A tyrosine on a loop stands out in an otherwise largely helical binding site on the Clp protease N-terminal domain-containing protein from Alphaproteobacteria. The binder considered here is a three-helix minibinder of 65 residues. Every structure and every effect on binding comes from computation, not experiment.

Target sequence: MFGRLKQNFKDMGTIKTLCEAAERIANEAQQKVPGAEHFVLAALELPDGSAMRVFRKLGISREAFAEALREQHRADLRRAGVSEAVIAGSERGVPPLPRPTTLYNAAPSGESLLKGLAALRKRGVSGPLSGVHVLEVVLAMQHGPTIRAFGQLGRDPASVMAATESEMVLAA

Starting binder: MTKRRRNSILYAAAFVAYFADPEGTDLDDLYDMLRESEFFKDYDWEEDEEEYKEVIRRAIERVRS

In silico complex, binder last:
């Protein structure tokens, strides 16, 4: 009787924790709004531990992944034509205000992540939302800074997804 | 925590809850669920009721678009 309602309340707490951590992580990286990549780093902080176990299986530290994300962000700025002087300054600068059509404090990829997590609930995935679910949703996007950061660290998307799926079976 | 940050987090929670069950959930249901939740107990529910309902309505509209 209370299974679905109790799970919804737990999931609200998980969403709040993810959003708070993702915003903090983005701000520490001098980015005003969090994207899916910051939600991955936030998932490593969740108490369930599942995302961190996937990273351990891959031999990737949080710090190495965070560094890879910083390098991918610099590469994105270079592709947009931003000079090296501005890139260096932007790591200390104020990010632009979010647009009205996005979530109040998330980039479009962050909104896609939240939509993907909700879709898991809609499909009836059992158990509370956890860090491994964040990884699955972000990996399913098949593009973006998360995928490129794993690639920079020598892990292709198939190997990362296999580790994620293995952890999901154990968590089930 | 600023009102903007508070609204941003409330929006995300409402978005996920509504997307998961749009036909079984309306604005009043979401408002009551969030207001009764221990995770949002420190929000100014009586003082900012209309502002929070506007945030929730935007989340619903975003899912429907």

That tyrosine, Tyr104, meets the binder's Tyr11, Val55 and Arg58. The binder's first helix lays Ile9, Phe15, Val16 and Phe19 across the target's helices, while its second brings Met33 and Leu34 against target Met12. Each mutant is made from, and compared with, the best design so far, called the baseline.

## Mutant 1: F39L

F39L leaves predicted binding to the target essentially unchanged. In the binder loop after helix 2, Phe39 rests against target Gly13. Leucine keeps that contact and also reaches Met12 and Lys16, but the wider reach brings no clear benefit. The starting design remains the baseline.

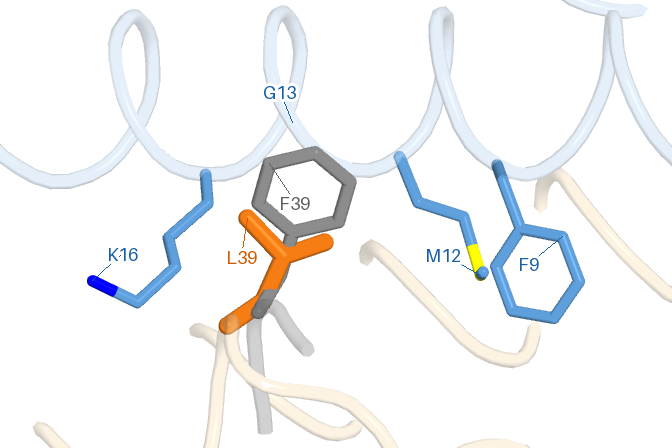
F39L beside target Phe9, Met12, Gly13 and Lys16, with the old side chain in gray, the new one in orange and target residues in blue. In every panel, a dashed line is a polar contact in that particular model; the text goes by what most predictions agree on, which may be fewer bonds.

## Mutant 2: R5E

The R5E binder is predicted to bind about as strongly as the baseline. Arg5, in helix 1, forms a salt bridge with target Glu23. Glutamate puts a like charge beside Glu23 but pairs with target Arg99, so the new attraction plausibly offsets the repulsion. Arg5 stays.

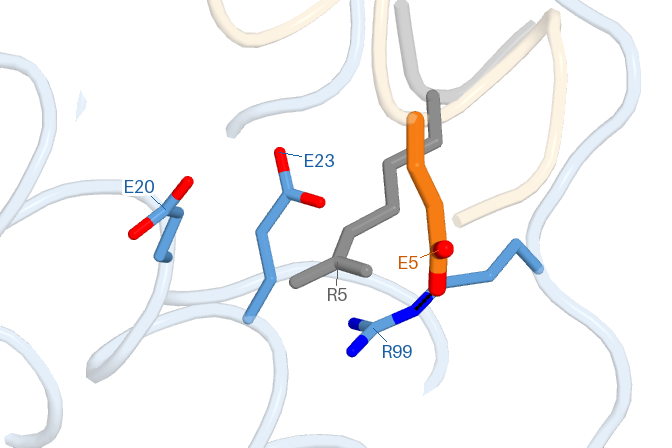
R5E with target Glu20, Glu23 and Arg99.

## Mutant 3: F15H and V16M

With F15H and V16M in the binder, modelled binding worsens. Phe15 and Val16 sit in helix 1, together covering target Ile15, Leu114, Lys115 and Ala118. The mutant cannot be placed reliably on the target, so its contacts are unknown. A more polar ring or a longer side chain may suit this largely nonpolar patch poorly, and neither is kept.

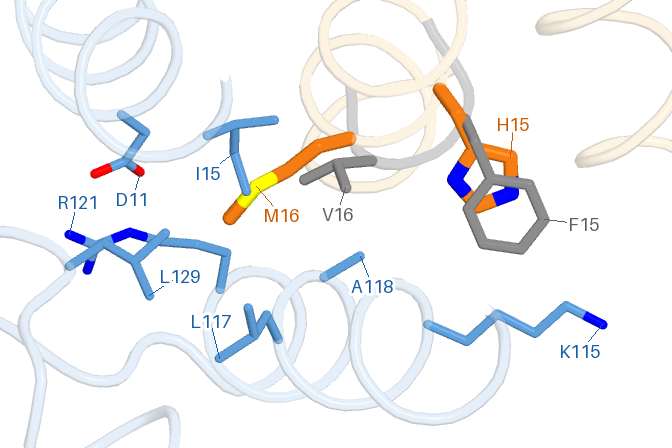
F15H and V16M among target Asp11, Ile15, Lys115, Leu117, Ala118, Arg121 and Leu129.

## Mutant 4: F15I

In the F15I mutant, the computed association with the target is about as strong as in the baseline. The phenylalanine ring lies against target Leu114 and Lys115, whereas isoleucine only grazes Glu111 and Lys115. Binder Ala12 gains a contact with Leu114, which may compensate. The baseline keeps Phe15.

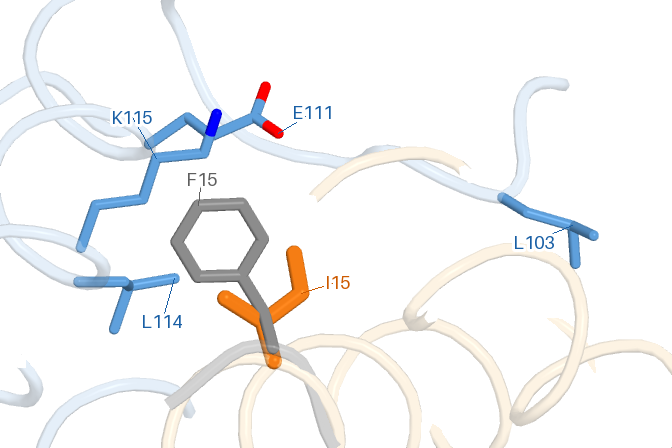
F15I near target Leu103, Glu111, Leu114 and Lys115.

## Mutant 5: F19D

For the F19D mutant, predicted affinity stays roughly level. Phe19, in helix 1, contacts target Lys115, Ala118 and Ala119. In a shifted pose, aspartate instead makes a salt bridge and a backbone hydrogen bond with target Arg4, and a hydrogen bond to target Asn8. Binder Ile9 and Tyr11 lose their original partners as other contacts form, apparently an even trade. The mutation is not kept.

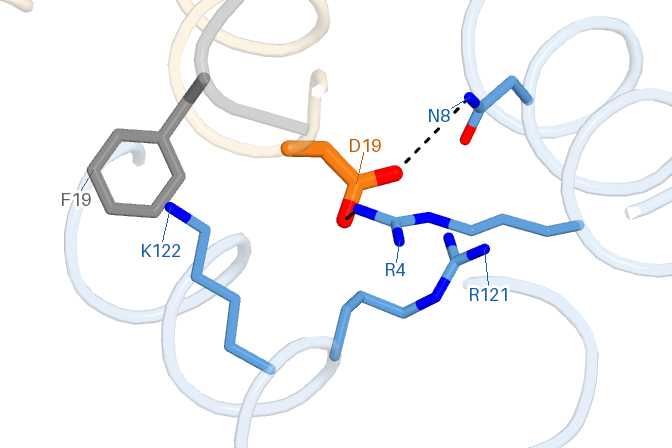
F19D with target Arg4, Asn8, Arg121 and Lys122, the old binder laid onto the new pose.

## Mutant 6: M33L and R58K

Together, M33L and R58K leave expected binding about where it was. In helix 2, Met33 touches target Phe9 and Met12, and leucine retains only Met12. In helix 3, Arg58 leans on target Tyr104 and hydrogen-bonds to it, while lysine finds no lasting partner. The lost contacts seem to contribute little here, and the baseline stands.

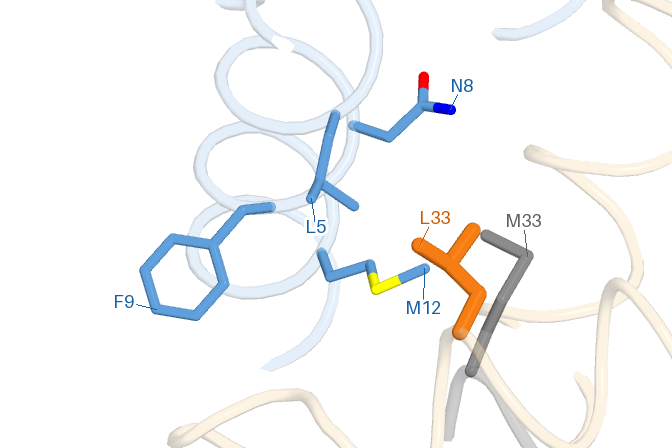
M33L beside target Leu5, Asn8, Phe9 and Met12.

## Mutant 7: A20Q and F39A

The binder carrying A20Q and F39A is predicted to bind far more strongly than the baseline. In helix 1, Ala20 touches target Arg121, whereas glutamine lies against Ala118. In the loop, the ring contact with target Gly13 gives way to a backbone hydrogen bond between Ala39 and target Lys16. Binder Ser37 also reaches target Phe9, and binder Phe19 gains a backbone hydrogen bond to Lys122.

Removing the ring may let the loop settle closer, while glutamine offers more reach at a polar rim of the site. Their contributions cannot be separated, and both pass into the new baseline.

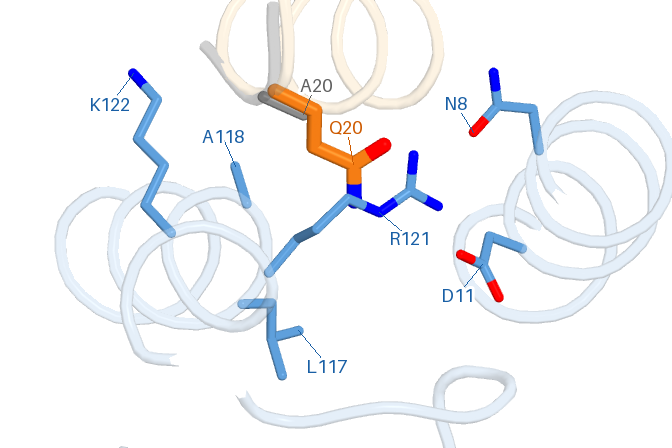
A20Q among target Asn8, Asp11, Leu117, Ala118, Arg121 and Lys122.

## Mutant 8: F19Q

With F19Q in the binder, computed binding holds steady. Glutamine keeps the contact with target Ala118 but gives up Ala119 and the backbone hydrogen bond to Lys122. As with aspartate earlier, the result suggests that the ring at position 19 is dispensable. The baseline is unchanged.

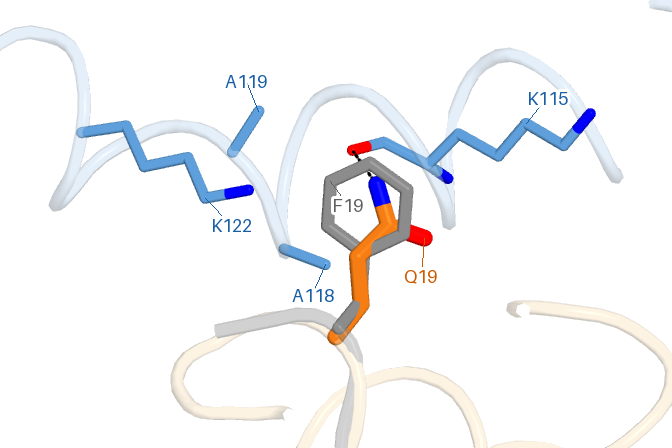
F19Q facing target Lys115, Ala118, Ala119 and Lys122.

## Mutant 9: Y11V and R58F

In the mutant with Y11V and R58F, the predicted association is weaker than in the baseline. Tyr11, in helix 1, rests on target Tyr104, and valine touches both Tyr104 and Ile15. Position 58 has no stable contact before or after. The pose shifts, parting binder Phe15 and Val16 from target Leu114, and binder Ile9 from Glu20. The larger tyrosine may help seat helix 1, although the paired change leaves this uncertain. Both mutations are dropped.

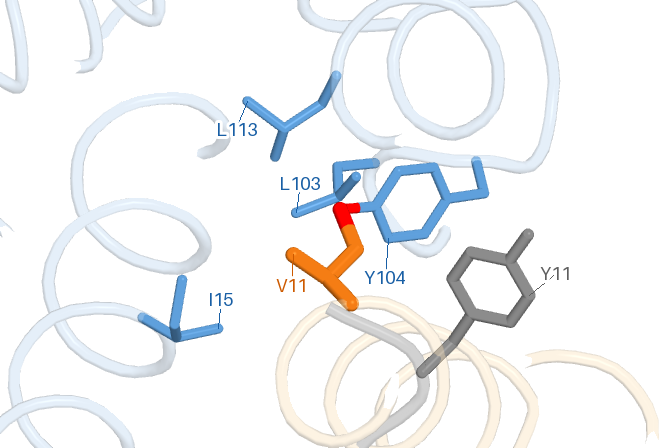
Y11V with target Ile15, Leu103, Tyr104 and Leu113, the old binder laid onto the new pose.

## Mutant 10: M33L and R62Y

For the mutant with M33L and R62Y, modelled affinity falls. Leu33 keeps methionine's contacts with target Leu5 and Met12 and adds Phe9. In helix 3, Tyr62 replaces arginine's salt bridge to target Glu111 with hydrogen bonds to Glu111 and Lys115. Binder Val16 also loses Leu114, and Phe19 its bond to Lys122. Since M33L was tolerated in an earlier pair, the lost salt bridge is a plausible but unproven cause. Neither mutation is kept.

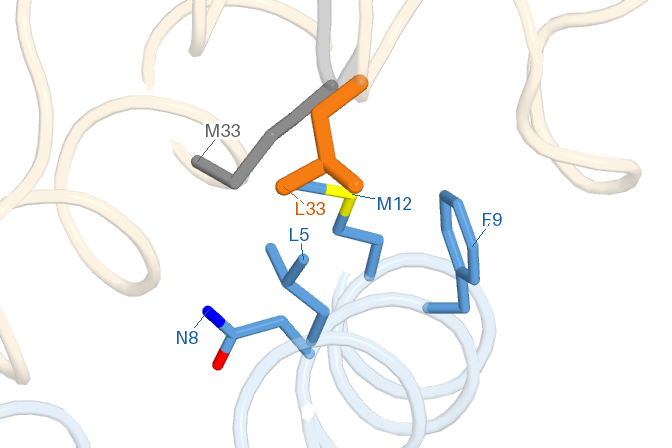
M33L with target Leu5, Asn8, Phe9 and Met12.

## Mutant 11: F15W and A39E

F15W and A39E together weaken predicted binding. Tryptophan preserves the contacts of Phe15 with target Leu114 and Lys115 and adds Glu111. Glu39 lies against target Gly13 and Lys16 but lacks the backbone hydrogen bond made by alanine. Losing that bond or accommodating the larger ring could account for the decline. The baseline retains Phe15 and Ala39.

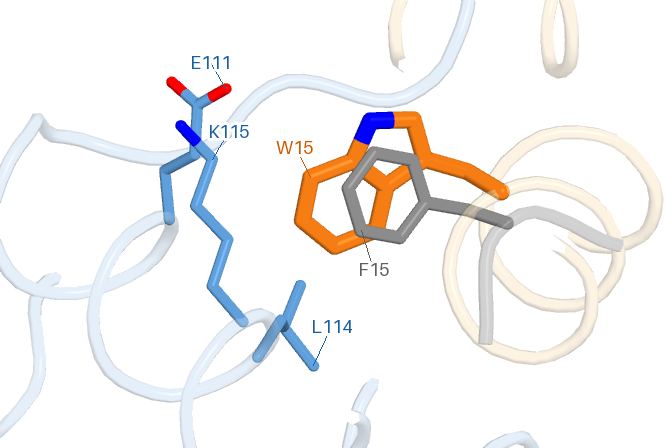
F15W against target Glu111, Leu114 and Lys115.

## Mutant 12: L34F

The L34F binder is expected to bind more strongly than the baseline. Both side chains reach from helix 2 to target Met12, but an aromatic ring offers a broader face to methionine's polarizable sulfur, which may explain the gain. Binder Ala13 also comes into contact with target Ile15, while Phe19 loses its backbone hydrogen bond to Lys122. Phe34 joins the baseline.

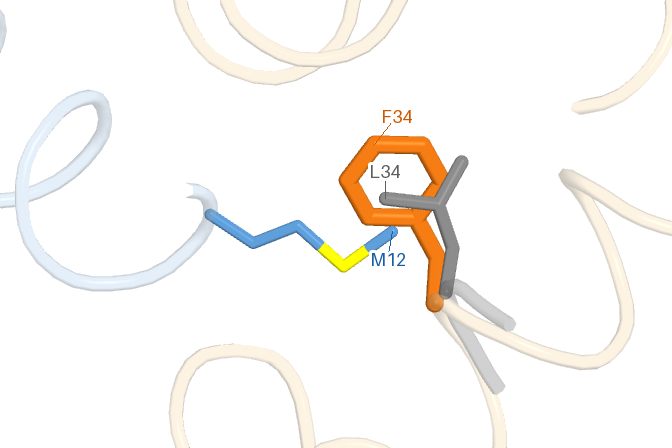
L34F next to target Met12.

## Mutant 13: R5N and V55I

With R5N and V55I in the binder, predicted binding worsens. Arg5 pairs with target Glu23 and hydrogen-bonds to the backbone of Glu20, whereas the shorter asparagine only brushes Glu23 and Arg99. In helix 3, isoleucine fails to maintain the contact of Val55 with target Tyr104. Either loss could matter, and both mutations are set aside.

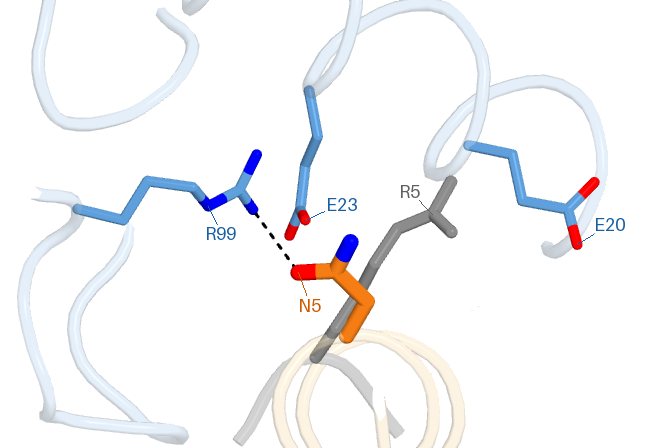
R5N near target Glu20, Glu23 and Arg99.

## Mutant 14: R5Q and M33D

In the mutant with R5Q and M33D, the computed association is stronger than in the baseline. Gln5 gives up arginine's interactions but lies against target Glu23 and hydrogen-bonds to it, while binder Arg4 takes over the salt bridge. Asp33 keeps only target Phe9, where methionine also touched Asn8 and Met12.

Glutamine, a methylene longer than asparagine, may be well sized to share Glu23 with its neighbor. The contacts suggest no obvious benefit from aspartate, but neither mutation is tested alone. Both enter the baseline.

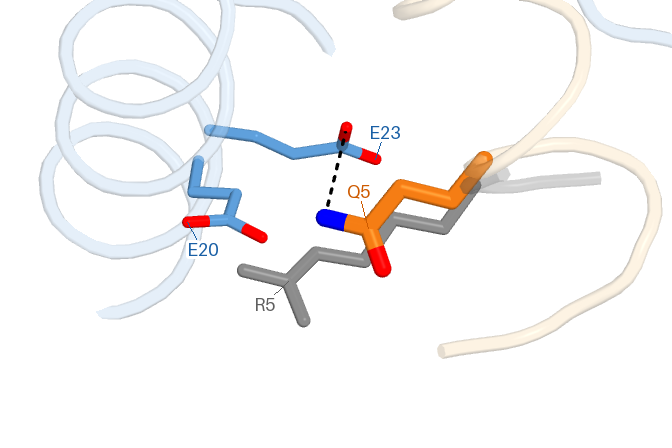
R5Q beside target Glu20 and Glu23.

## Mutant 15: A12E and V16D

For the mutant with A12E and V16D, predicted affinity stays about level. In helix 1, Glu12 makes fuller contact with target Cys19 and Leu114 than alanine does. Asp16 keeps valine's contact with target Ile15, loses Ala118, and forms a salt bridge with Arg121 while lying near the like charge of Asp11. The gains may balance the cost of bringing charges onto a largely nonpolar surface. Neither mutation is carried forward.

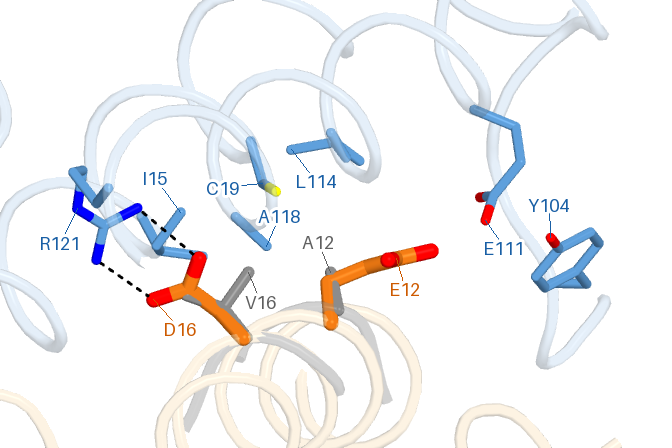
A12E and V16D among target Ile15, Cys19, Tyr104, Glu111, Leu114, Ala118 and Arg121.

## Mutant 16: F19A

F19A strengthens predicted binding to the target. Phe19 rests on target Ala118, Ala119 and Lys122, whereas alanine scarcely reaches Ala118 and Lys122. Binder Phe15 and Val16, however, regain target Leu114, and Gln20 forms a hydrogen bond to Arg121, although binder Asp21 loses a salt bridge with target Arg4.

A small side chain may let helix 1 sit more snugly. Aspartate and glutamine gave no such gain in earlier baselines, so removing the ring may not be enough by itself. Ala19 is carried forward.

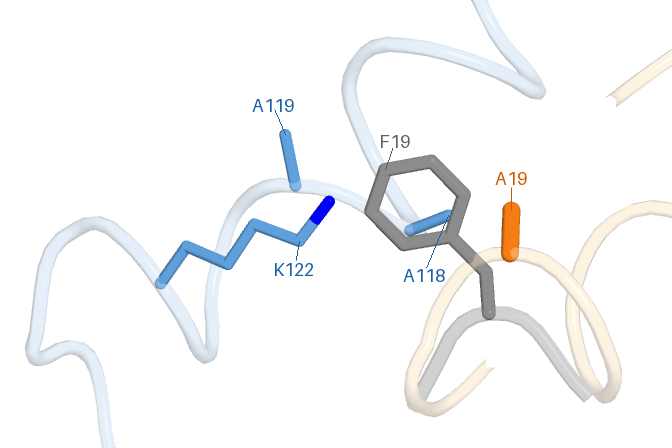
F19A facing target Ala118, Ala119 and Lys122.

## Mutant 17: A39Y and R58L

The binder carrying A39Y and R58L is predicted to bind far more weakly than the baseline. It adopts a different pose, in which Tyr39 meets target Phe9, Lys10 and Gly13 and the backbone hydrogen bond to Lys16 is gone. Leu58 only skims target Leu103, where arginine rested on Tyr104. A bulky ring may keep the loop from settling, though R58L could share the responsibility. Neither is kept.

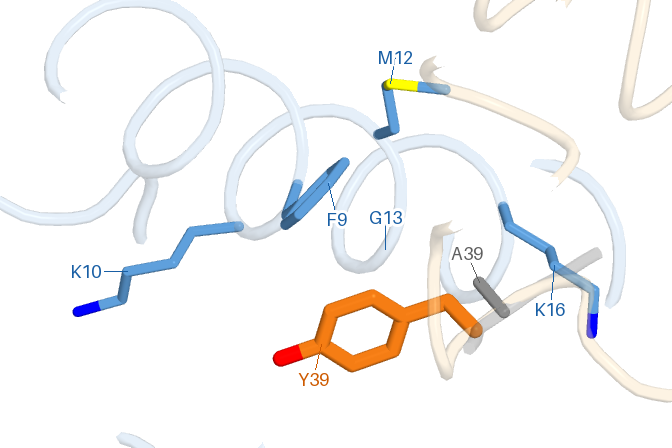
A39Y with target Phe9, Lys10, Met12, Gly13 and Lys16.

## What the target wants from a binder

The best design overall is mutant 16, which carries R5Q, F19A, A20Q, M33D, L34F and F39A. Its interface is modelled with confidence, and its predicted binding is far better than that of the start.

Final binder: MTKRQRNSILYAAAFVAYAQDPEGTDLDDLYDDFRESEAFKDYDWEEDEEEYKEVIRRAIERVRS

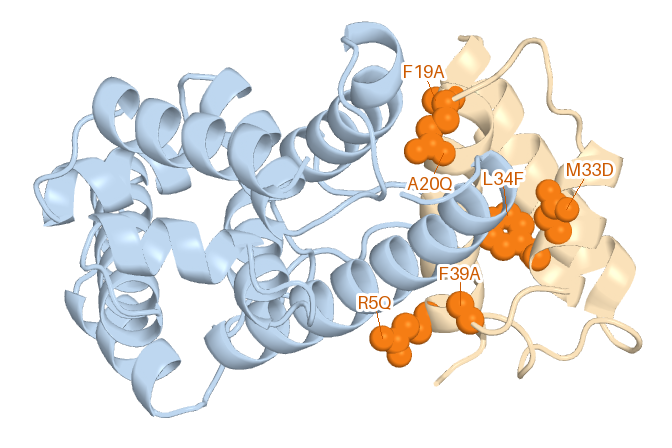
The whole final complex, with the target in pale blue, the binder in pale orange and side chains that differ from the start as orange spheres.

The predictions favor a largely nonpolar face on helix 1, with binder Ala12, Ala13, Phe15 and Val16 covering target Ile15, Leu114 and Ala118, and Ile9 lying along Lys16 and Glu20. This face tolerates isoleucine at 15, and even acids at 12 and 16 together, without gain. Aromatic rings suit position 34, against target Met12, and probably position 11, against Tyr104. Alanine is favored at 19 and 39, where it appears to let neighboring residues or the backbone engage the target.

Around this core, the predictions favor polar partners for the target's charges: binder Arg4 and Gln5 for Glu23, Gln20 for Asp11 and Arg121, and Arg62 for Glu111.

The cautions all come from paired mutations and are therefore less certain. The predictions disfavor enlarging position 39 at the expense of its backbone hydrogen bond, combining histidine at 15 with methionine at 16, replacing Tyr11 or Val55 beside target Tyr104, and giving up the salt bridge to Glu23 or Glu111 without forming another.